Mutating a nanobody against a bacterial rhodanese domain protein

The target is a rhodanese domain-containing protein from bacteria, possibly just one domain of it. The site is a patch of strands, helices and loops that mixes hydrophobic and acidic side chains with exposed backbone.

Target sequence: MYMVRNITKDELKDMMDSGESFVLVNVLDPADFENEHICGSINIPASTIARDALDILNKDDTIILYCSGAKCTASGIASEKLDALGFSDVWRYEGGVEEWKNSGYCVEGLAYRGKVA

Starting nanobody (VHH): QVQLVESGGGLVQAGGSLRLSCAASGFGLRILGAWWYRQAPGKEREWVAAIDSPTGSTWYADSVKGRFTISRDNAKNTVYLQMNSLKPEDTAVYYCNVLARAEGGKSRYYWGQGTQVTVSA

Backbone model:
Amino acid sequence: MYMVRNITKDELKDMMDSGESFVLVNVLDPADFENEHICGSINIPASTIARDALDILNKDDTIILYCSGAKCTASGIASEKLDALGFSDVWRYEGGVEEWKNSGYCVEGLAYRGKVA
Amino acid sequence: QVQLVESGGGLVQAGGSLRLSCAASGFGLRILGAWWYRQAPGKEREWVAAIDSPTGSTWYADSVKGRFTISRDNAKNTVYLQMNSLKPEDTAVYYCNVLARAEGGKSRYYWGQGTQVTVSA
């Protein structure tokens, strides 16, 4: 039984480029999201995702969760909460904002000052 | 089925203003977030502005900050880009991108066909 689903940087980039159906969710607190996040993501903090997810997302959506990088546990916590709510197609991008930014891919927010990917 | 129609582009002299519209249509449509991108001839597409639907927060590329404003009208399922103090380097095809869900469907990203903005010196 596959308990945790992970997606790599290359797989996520391929999904974005191919036009597949998914939702990219940053699970950090609003202040961290506002500071920087991957282009095309929405913010649902891990601390409130159990309360808020059903109002925003459908259970059969393909959902990709990420946070700041490899040492950040928030996406795992959020994944467990969504699984408990019955979301069936949830993935984690463990590389997070740090890996995405270091790869030269699109990042937006207050900390991103005019760099173009 | 969801369709996006961009409008409001055109030719304008430097210092002028334009308002782009991105109207989304679909039965029972809900927009979760929206973005504007632009692409000048021979250049890579670049991000311009974003609005996060859950919070209403907005972000801008540094090159447009203070001059452009992204906004939305949820009753009309329309996203706007107000462009003031336009410069020749703003010349590009502008694309809207929305994360949306129609009734009975999954959430996904949709792209408009693009609208040309040309700013003359």

All structures and binding effects here are predicted by computation, not measured in a lab. Numbering runs sequentially along each chain rather than by an antibody scheme, and every mutation is in the binder.

At the start, the binder's CDR3 lies along target residues Gly19 to Leu24 and reaches Asp61. Binder Trp35, Trp47 and Trp59 cover the area around target Phe33, Gly40 and Glu108. Each variant is made from the best design so far and compared with it.

The first variant changes serine 107 to arginine in CDR3, and predicted affinity falls sharply. Serine hydrogen-bonds to target Asp61 through both backbone and side chain. Arginine forms a salt bridge there and reaches the backbone of target Ile56, but binder Arg101 loses its own bond to that backbone. The long side chain may be crowding its neighbor.

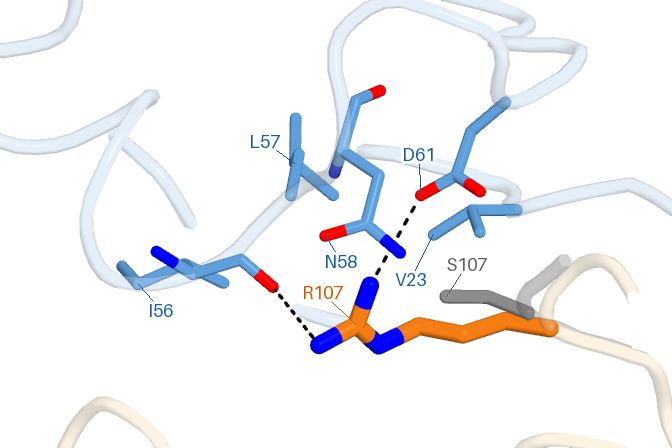
Serine 107 to arginine, with the old side chain gray, the new one orange, and target residues including Val23, Ile56 and Asp61 blue. Each close-up shows one of several predicted models, with close polar atoms joined by dashes; a bond that most other predictions lack is treated as absent in the text.

Changing arginine 108 to glutamine and tyrosine 109 to methionine, both in CDR3, is far inferior by the score. The arginine bonds to the backbone of target Gly19, while the tyrosine rests on target Phe22 and Gly40 and bonds to the backbones of Leu24 and Gly40. The variant cannot be placed reliably, so losing these anchors is only a likely explanation.

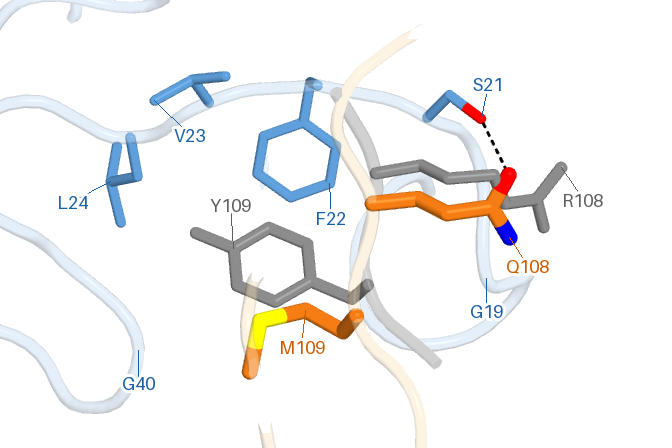
Arginine 108 to glutamine and tyrosine 109 to methionine, near target Gly19, Phe22, Leu24 and Gly40.

With alanine 50 to leucine in CDR2, predicted affinity rises. Alanine only grazes target Glu108, whereas leucine reaches the ring of target Phe33, probably filling a hydrophobic gap. Binder Tyr37 also takes over from Trp47 in hydrogen bonding to target Glu108. Leu50 is carried forward.

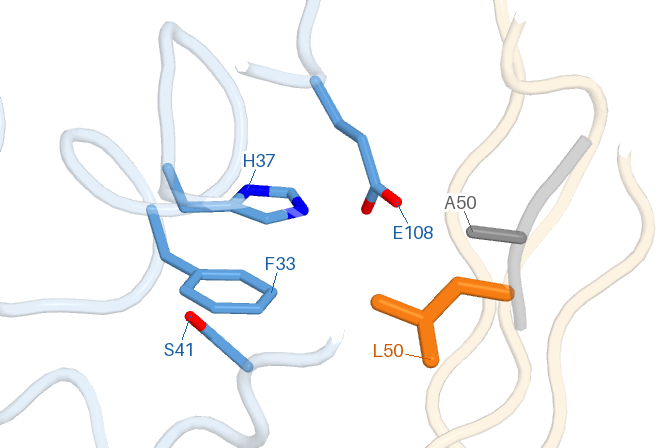
Alanine 50 to leucine beside target Phe33, His37 and Glu108.

Lysine 106 to asparagine in CDR3 is inferior by the score. Both side chains only brush the target around Asp60 and Asp61, so direct contacts explain little. A positive charge may simply suit this acidic edge.

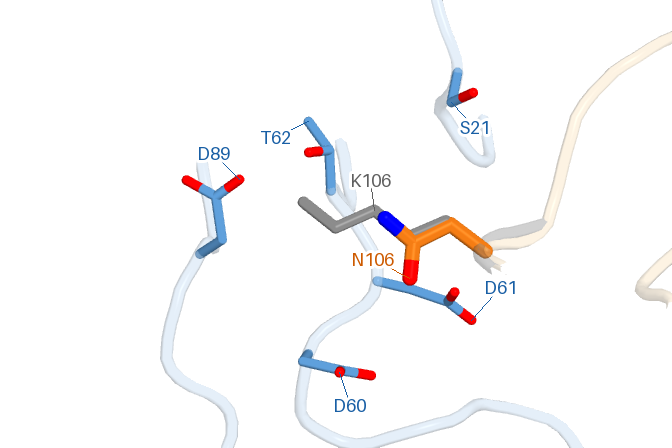
Lysine 106 to asparagine near target Asp60, Asp61 and Asp89.

Pairing leucine 50 to alanine with aspartate 52 to tyrosine in CDR2 lowers predicted affinity. Unlike the aspartate, tyrosine lies against target Phe33, Ile42 and Asn43 and bonds to the Asn43 backbone. However, the leucine's packing is gone and the binder shifts. Undoing a helpful mutation could account for the fall, leaving the tyrosine's own effect unclear.

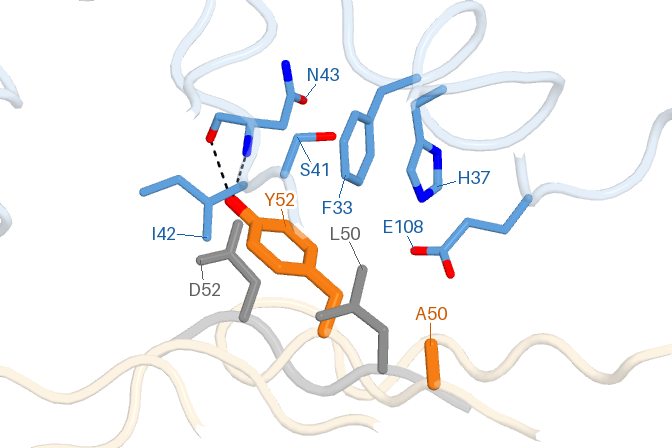
Leucine 50 to alanine and aspartate 52 to tyrosine, with target Phe33, Ile42 and Asn43.

Next come leucine 50 to arginine and serine 107 to alanine, and predicted affinity falls steeply. Arginine trades packing on target Phe33 for hydrogen bonds to His37 and the Ser41 backbone, plus a salt bridge with Glu108. Alanine gives up the side-chain bond to target Asp61, and the binder moves. Burying a charge and removing the hydroxyl could both be costly.

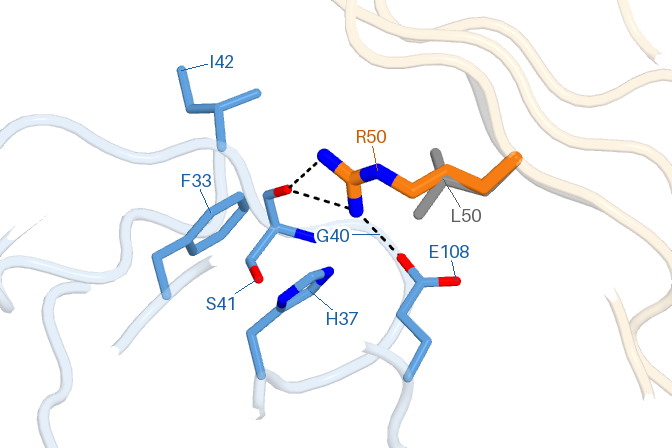
Leucine 50 to arginine near target Phe33, His37 and Glu108, with the old binder laid onto the new pose.

Leucine 32 to tryptophan in CDR1, together with arginine 108 to glutamine, is much inferior by the score. Tryptophan meets target Ile56 more fully than leucine does, but glutamine loses the bond to target Gly19 and most of the contact with Ser21. Gln108 appears in both this and an earlier large fall, which makes it a suspect without isolating it.

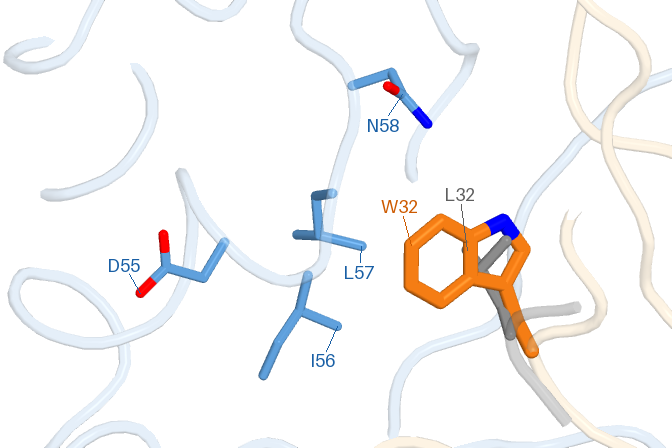
Leucine 32 to tryptophan beside target Asp55 through Asn58.

Predicted affinity rises with aspartate 52 to phenylalanine plus arginine 108 to lysine. Phenylalanine replaces a scarcely engaged charge with a ring against target Ile42 and Ile56, and binder Leu32 now settles onto the same pair. Lysine preserves the arginine's contacts with target Gly19 and Ser21. The hydrophobic cluster is a plausible cause, though the two effects are not separated. Both mutations are kept.

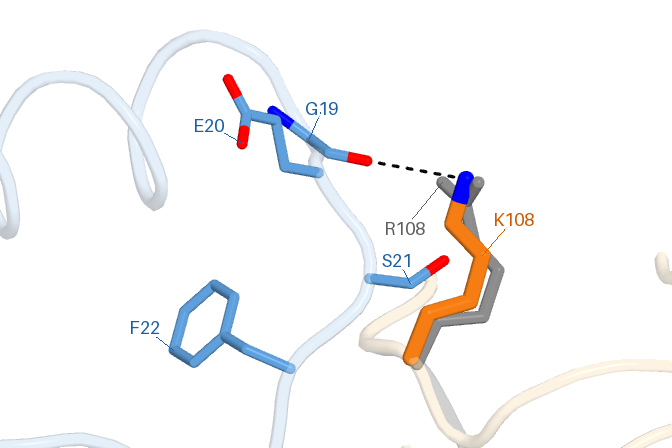
Arginine 108 to lysine beside target Gly19 through Phe22.

Phenylalanine 52 to tyrosine with serine 107 to asparagine is far inferior by the score. Tyrosine gains a bond to the backbone of target Asn43 but leaves Ile56. Asparagine still bonds to target Asp61 and now presses against it and Val23. The contacts do not clearly explain so large a fall, though crowding at binder position 107 is possible.

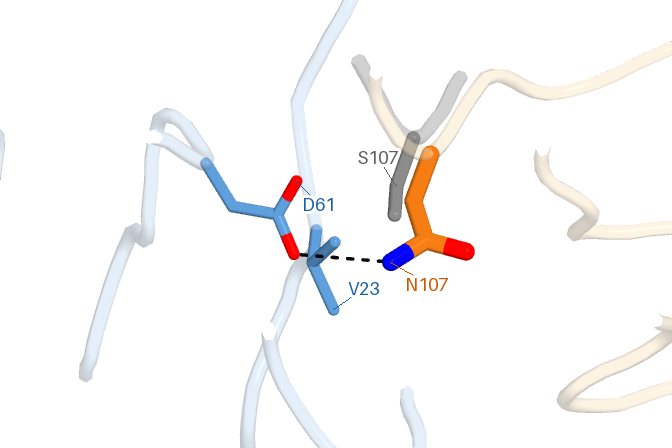
Serine 107 to asparagine with target Val23 and Asp61.

Lysine 106 to arginine leaves predicted affinity about level. Where lysine makes only glancing contact, arginine bonds to target Thr62 and the Asp60 backbone and forms a salt bridge with Asp89. These polar contacts may do little more than replace bonds to water. Lysine stays.

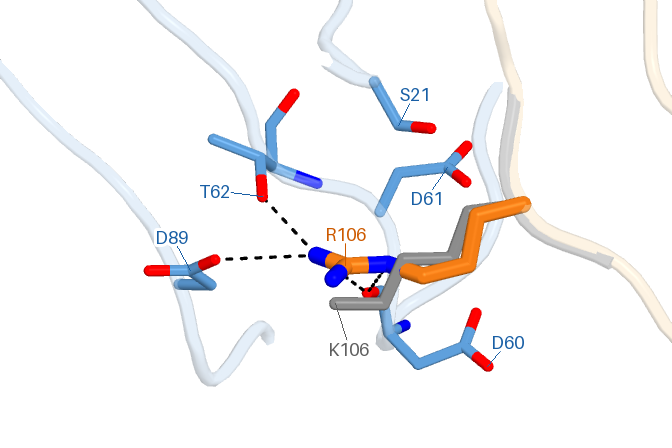
Lysine 106 to arginine near target Asp60, Thr62 and Asp89.

When arginine 30 to lysine in CDR1 is combined with arginine 101 to isoleucine in CDR3, predicted affinity falls a long way. Binder Arg30 bonds to the backbone of target Asp55, and binder Arg101 leans on target Asn58. Neither replacement holds a lasting contact and the binder shifts, suggesting that one or both arginines steady this side of the interface.

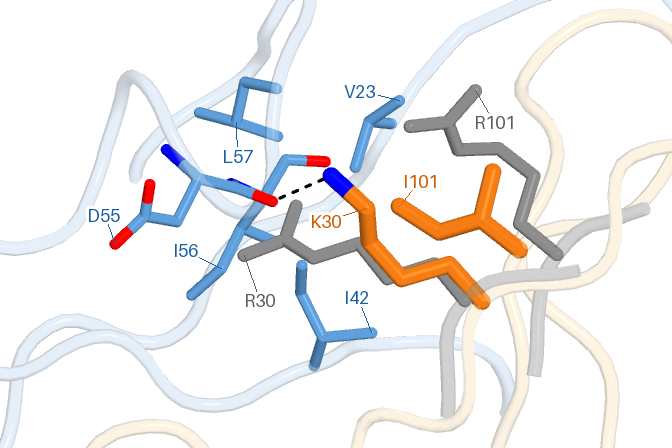
Arginine 30 to lysine and arginine 101 to isoleucine near target Asp55 and Ile56, with the old binder laid onto the new pose.

Tyrosine 109 to aspartate is far inferior by the score. No reliable bound arrangement emerges, so there are no new contacts to read. A short carboxylate presumably cannot replace either the ring against target Phe22 or the hydroxyl reaching the target backbone.

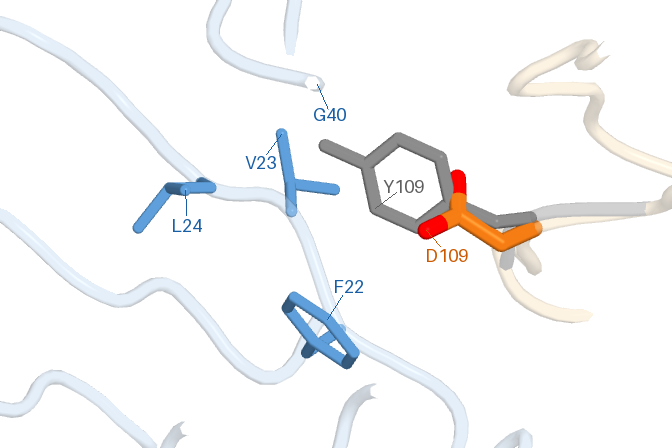
Tyrosine 109 to aspartate near target Phe22, Leu24 and Gly40, with the variant laid onto the earlier design's pose.

With leucine 99 to methionine and arginine 101 to histidine in CDR3, predicted affinity falls. Methionine keeps the contact with target Val23 and adds Ile42, while histidine stays against target Asn58 and hydrogen-bonds to it. These contacts do not account for the result.

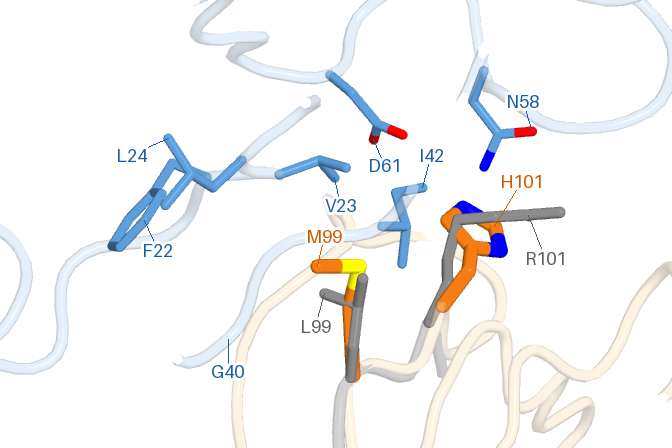
Leucine 99 to methionine and arginine 101 to histidine, with target Val23, Ile42 and Asn58.

Phenylalanine 52 to methionine is roughly equal by the score and is not adopted. Methionine still covers target Ile42 and Ile56 and adds Asn43, although binder Leu32 loses its hold on the isoleucines. Hydrophobic coverage seems to matter more here than an aromatic ring.

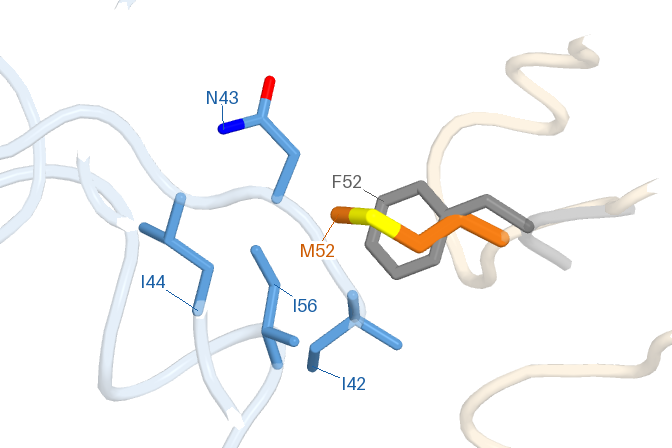
Phenylalanine 52 to methionine beside target Ile42, Asn43 and Ile56.

Changing tyrosine 109 to threonine brings a large fall in predicted affinity. Threonine keeps none of the packing or backbone bonds around target Phe22, Leu24 and Gly40. Since it also has a hydroxyl, the tyrosine's reach and bulk are probably what count.

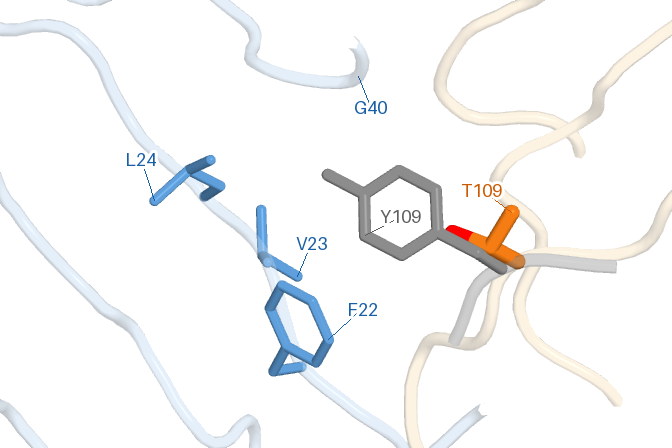
Tyrosine 109 to threonine near target Phe22, Leu24 and Gly40.

Phenylalanine 52 to leucine with serine 107 to threonine makes little difference to predicted affinity. Leucine keeps target Ile42 and exchanges Ile56 for Phe33. Threonine retains the serine's bonds to target Phe22 and Asp61 and also touches Val23. Both preserve the local chemistry, but neither is carried forward.

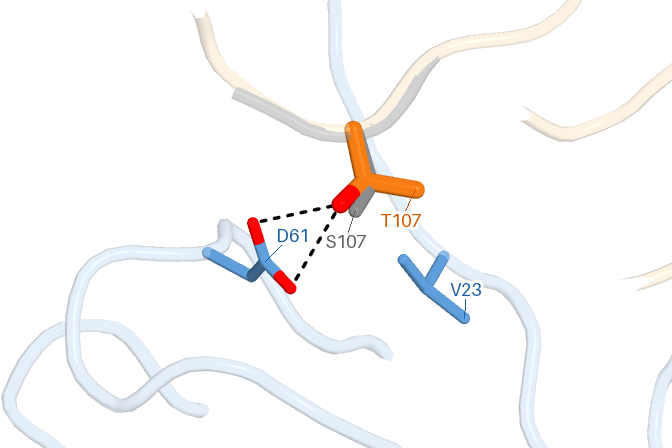
Serine 107 to threonine with target Val23 and Asp61.

Arginine 30 to lysine with leucine 32 to histidine is inferior by the score. Lysine again fails to hold the backbone of target Asp55, and the more polar histidine largely withdraws from target Ile42 and Ile56. Either loss could be responsible.

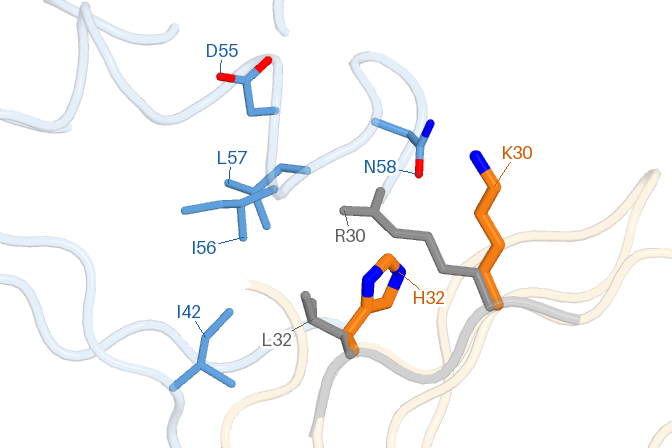
Arginine 30 to lysine and leucine 32 to histidine, near target Ile42, Asp55 and Ile56.

Serine 53 to leucine in CDR2 with glycine 105 to glutamate in CDR3 is superior by the score, and both are kept. Neither position contacts the target consistently, before or after. Binder Arg30 gains a bond to the backbone of target Ile56, so an indirect effect on loop shape is possible, but the cause remains unclear.

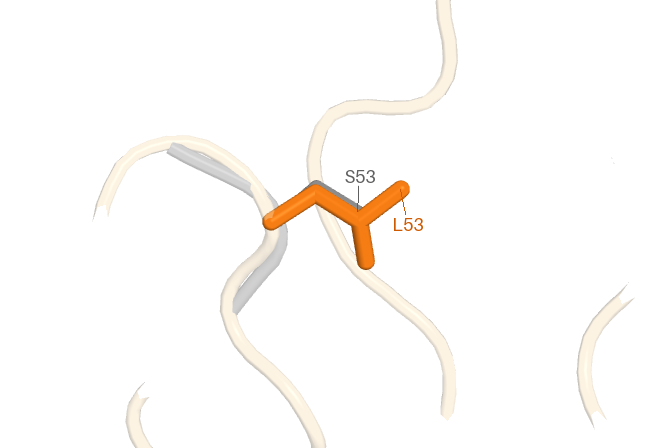
Serine 53 to leucine, with no target residue close enough to be drawn.

The best design overall therefore carries Leu50, Phe52, Leu53, Glu105 and Lys108. It is far superior to the start by the score, and its interface is predicted with confidence.

Final sequence: QVQLVESGGGLVQAGGSLRLSCAASGFGLRILGAWWYRQAPGKEREWVALIFLPTGSTWYADSVKGRFTISRDNAKNTVYLQMNSLKPEDTAVYYCNVLARAEGEKSKYYWGQGTQVTVSA

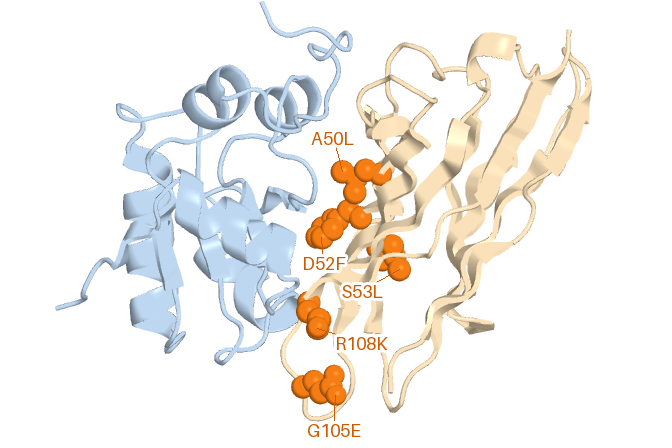
The final complex, with the target pale blue, the binder pale orange and side chains that differ from the start as orange spheres.

For this target, the predictions favor a CDR3 anchored by Tyr109, with a small hydroxyl side chain at binder position 107 facing target Asp61 and lysine or arginine at binder positions 106 and 108. They also favor hydrophobic cover: binder Leu50 on target Phe33, binder Leu99 on target Val23, and binder Leu32 and Phe52 on target Ile42 and Ile56. Methionine, and probably leucine, can stand in for that phenylalanine. Binder Arg30 and Arg101 look worth keeping, though the evidence for them, as for binder positions 32, 99 and 108, comes only from paired mutations. Binder Trp35, Tyr37, Trp47 and Trp59 supply much of the remaining interface but are untested.

The predictions most clearly disfavor a short side chain at binder position 109 or arginine at 107, and less strongly the loss of charge at 106. They give little reason to chase extra hydrogen bonds or salt bridges at the expense of these anchors and the hydrophobic packing.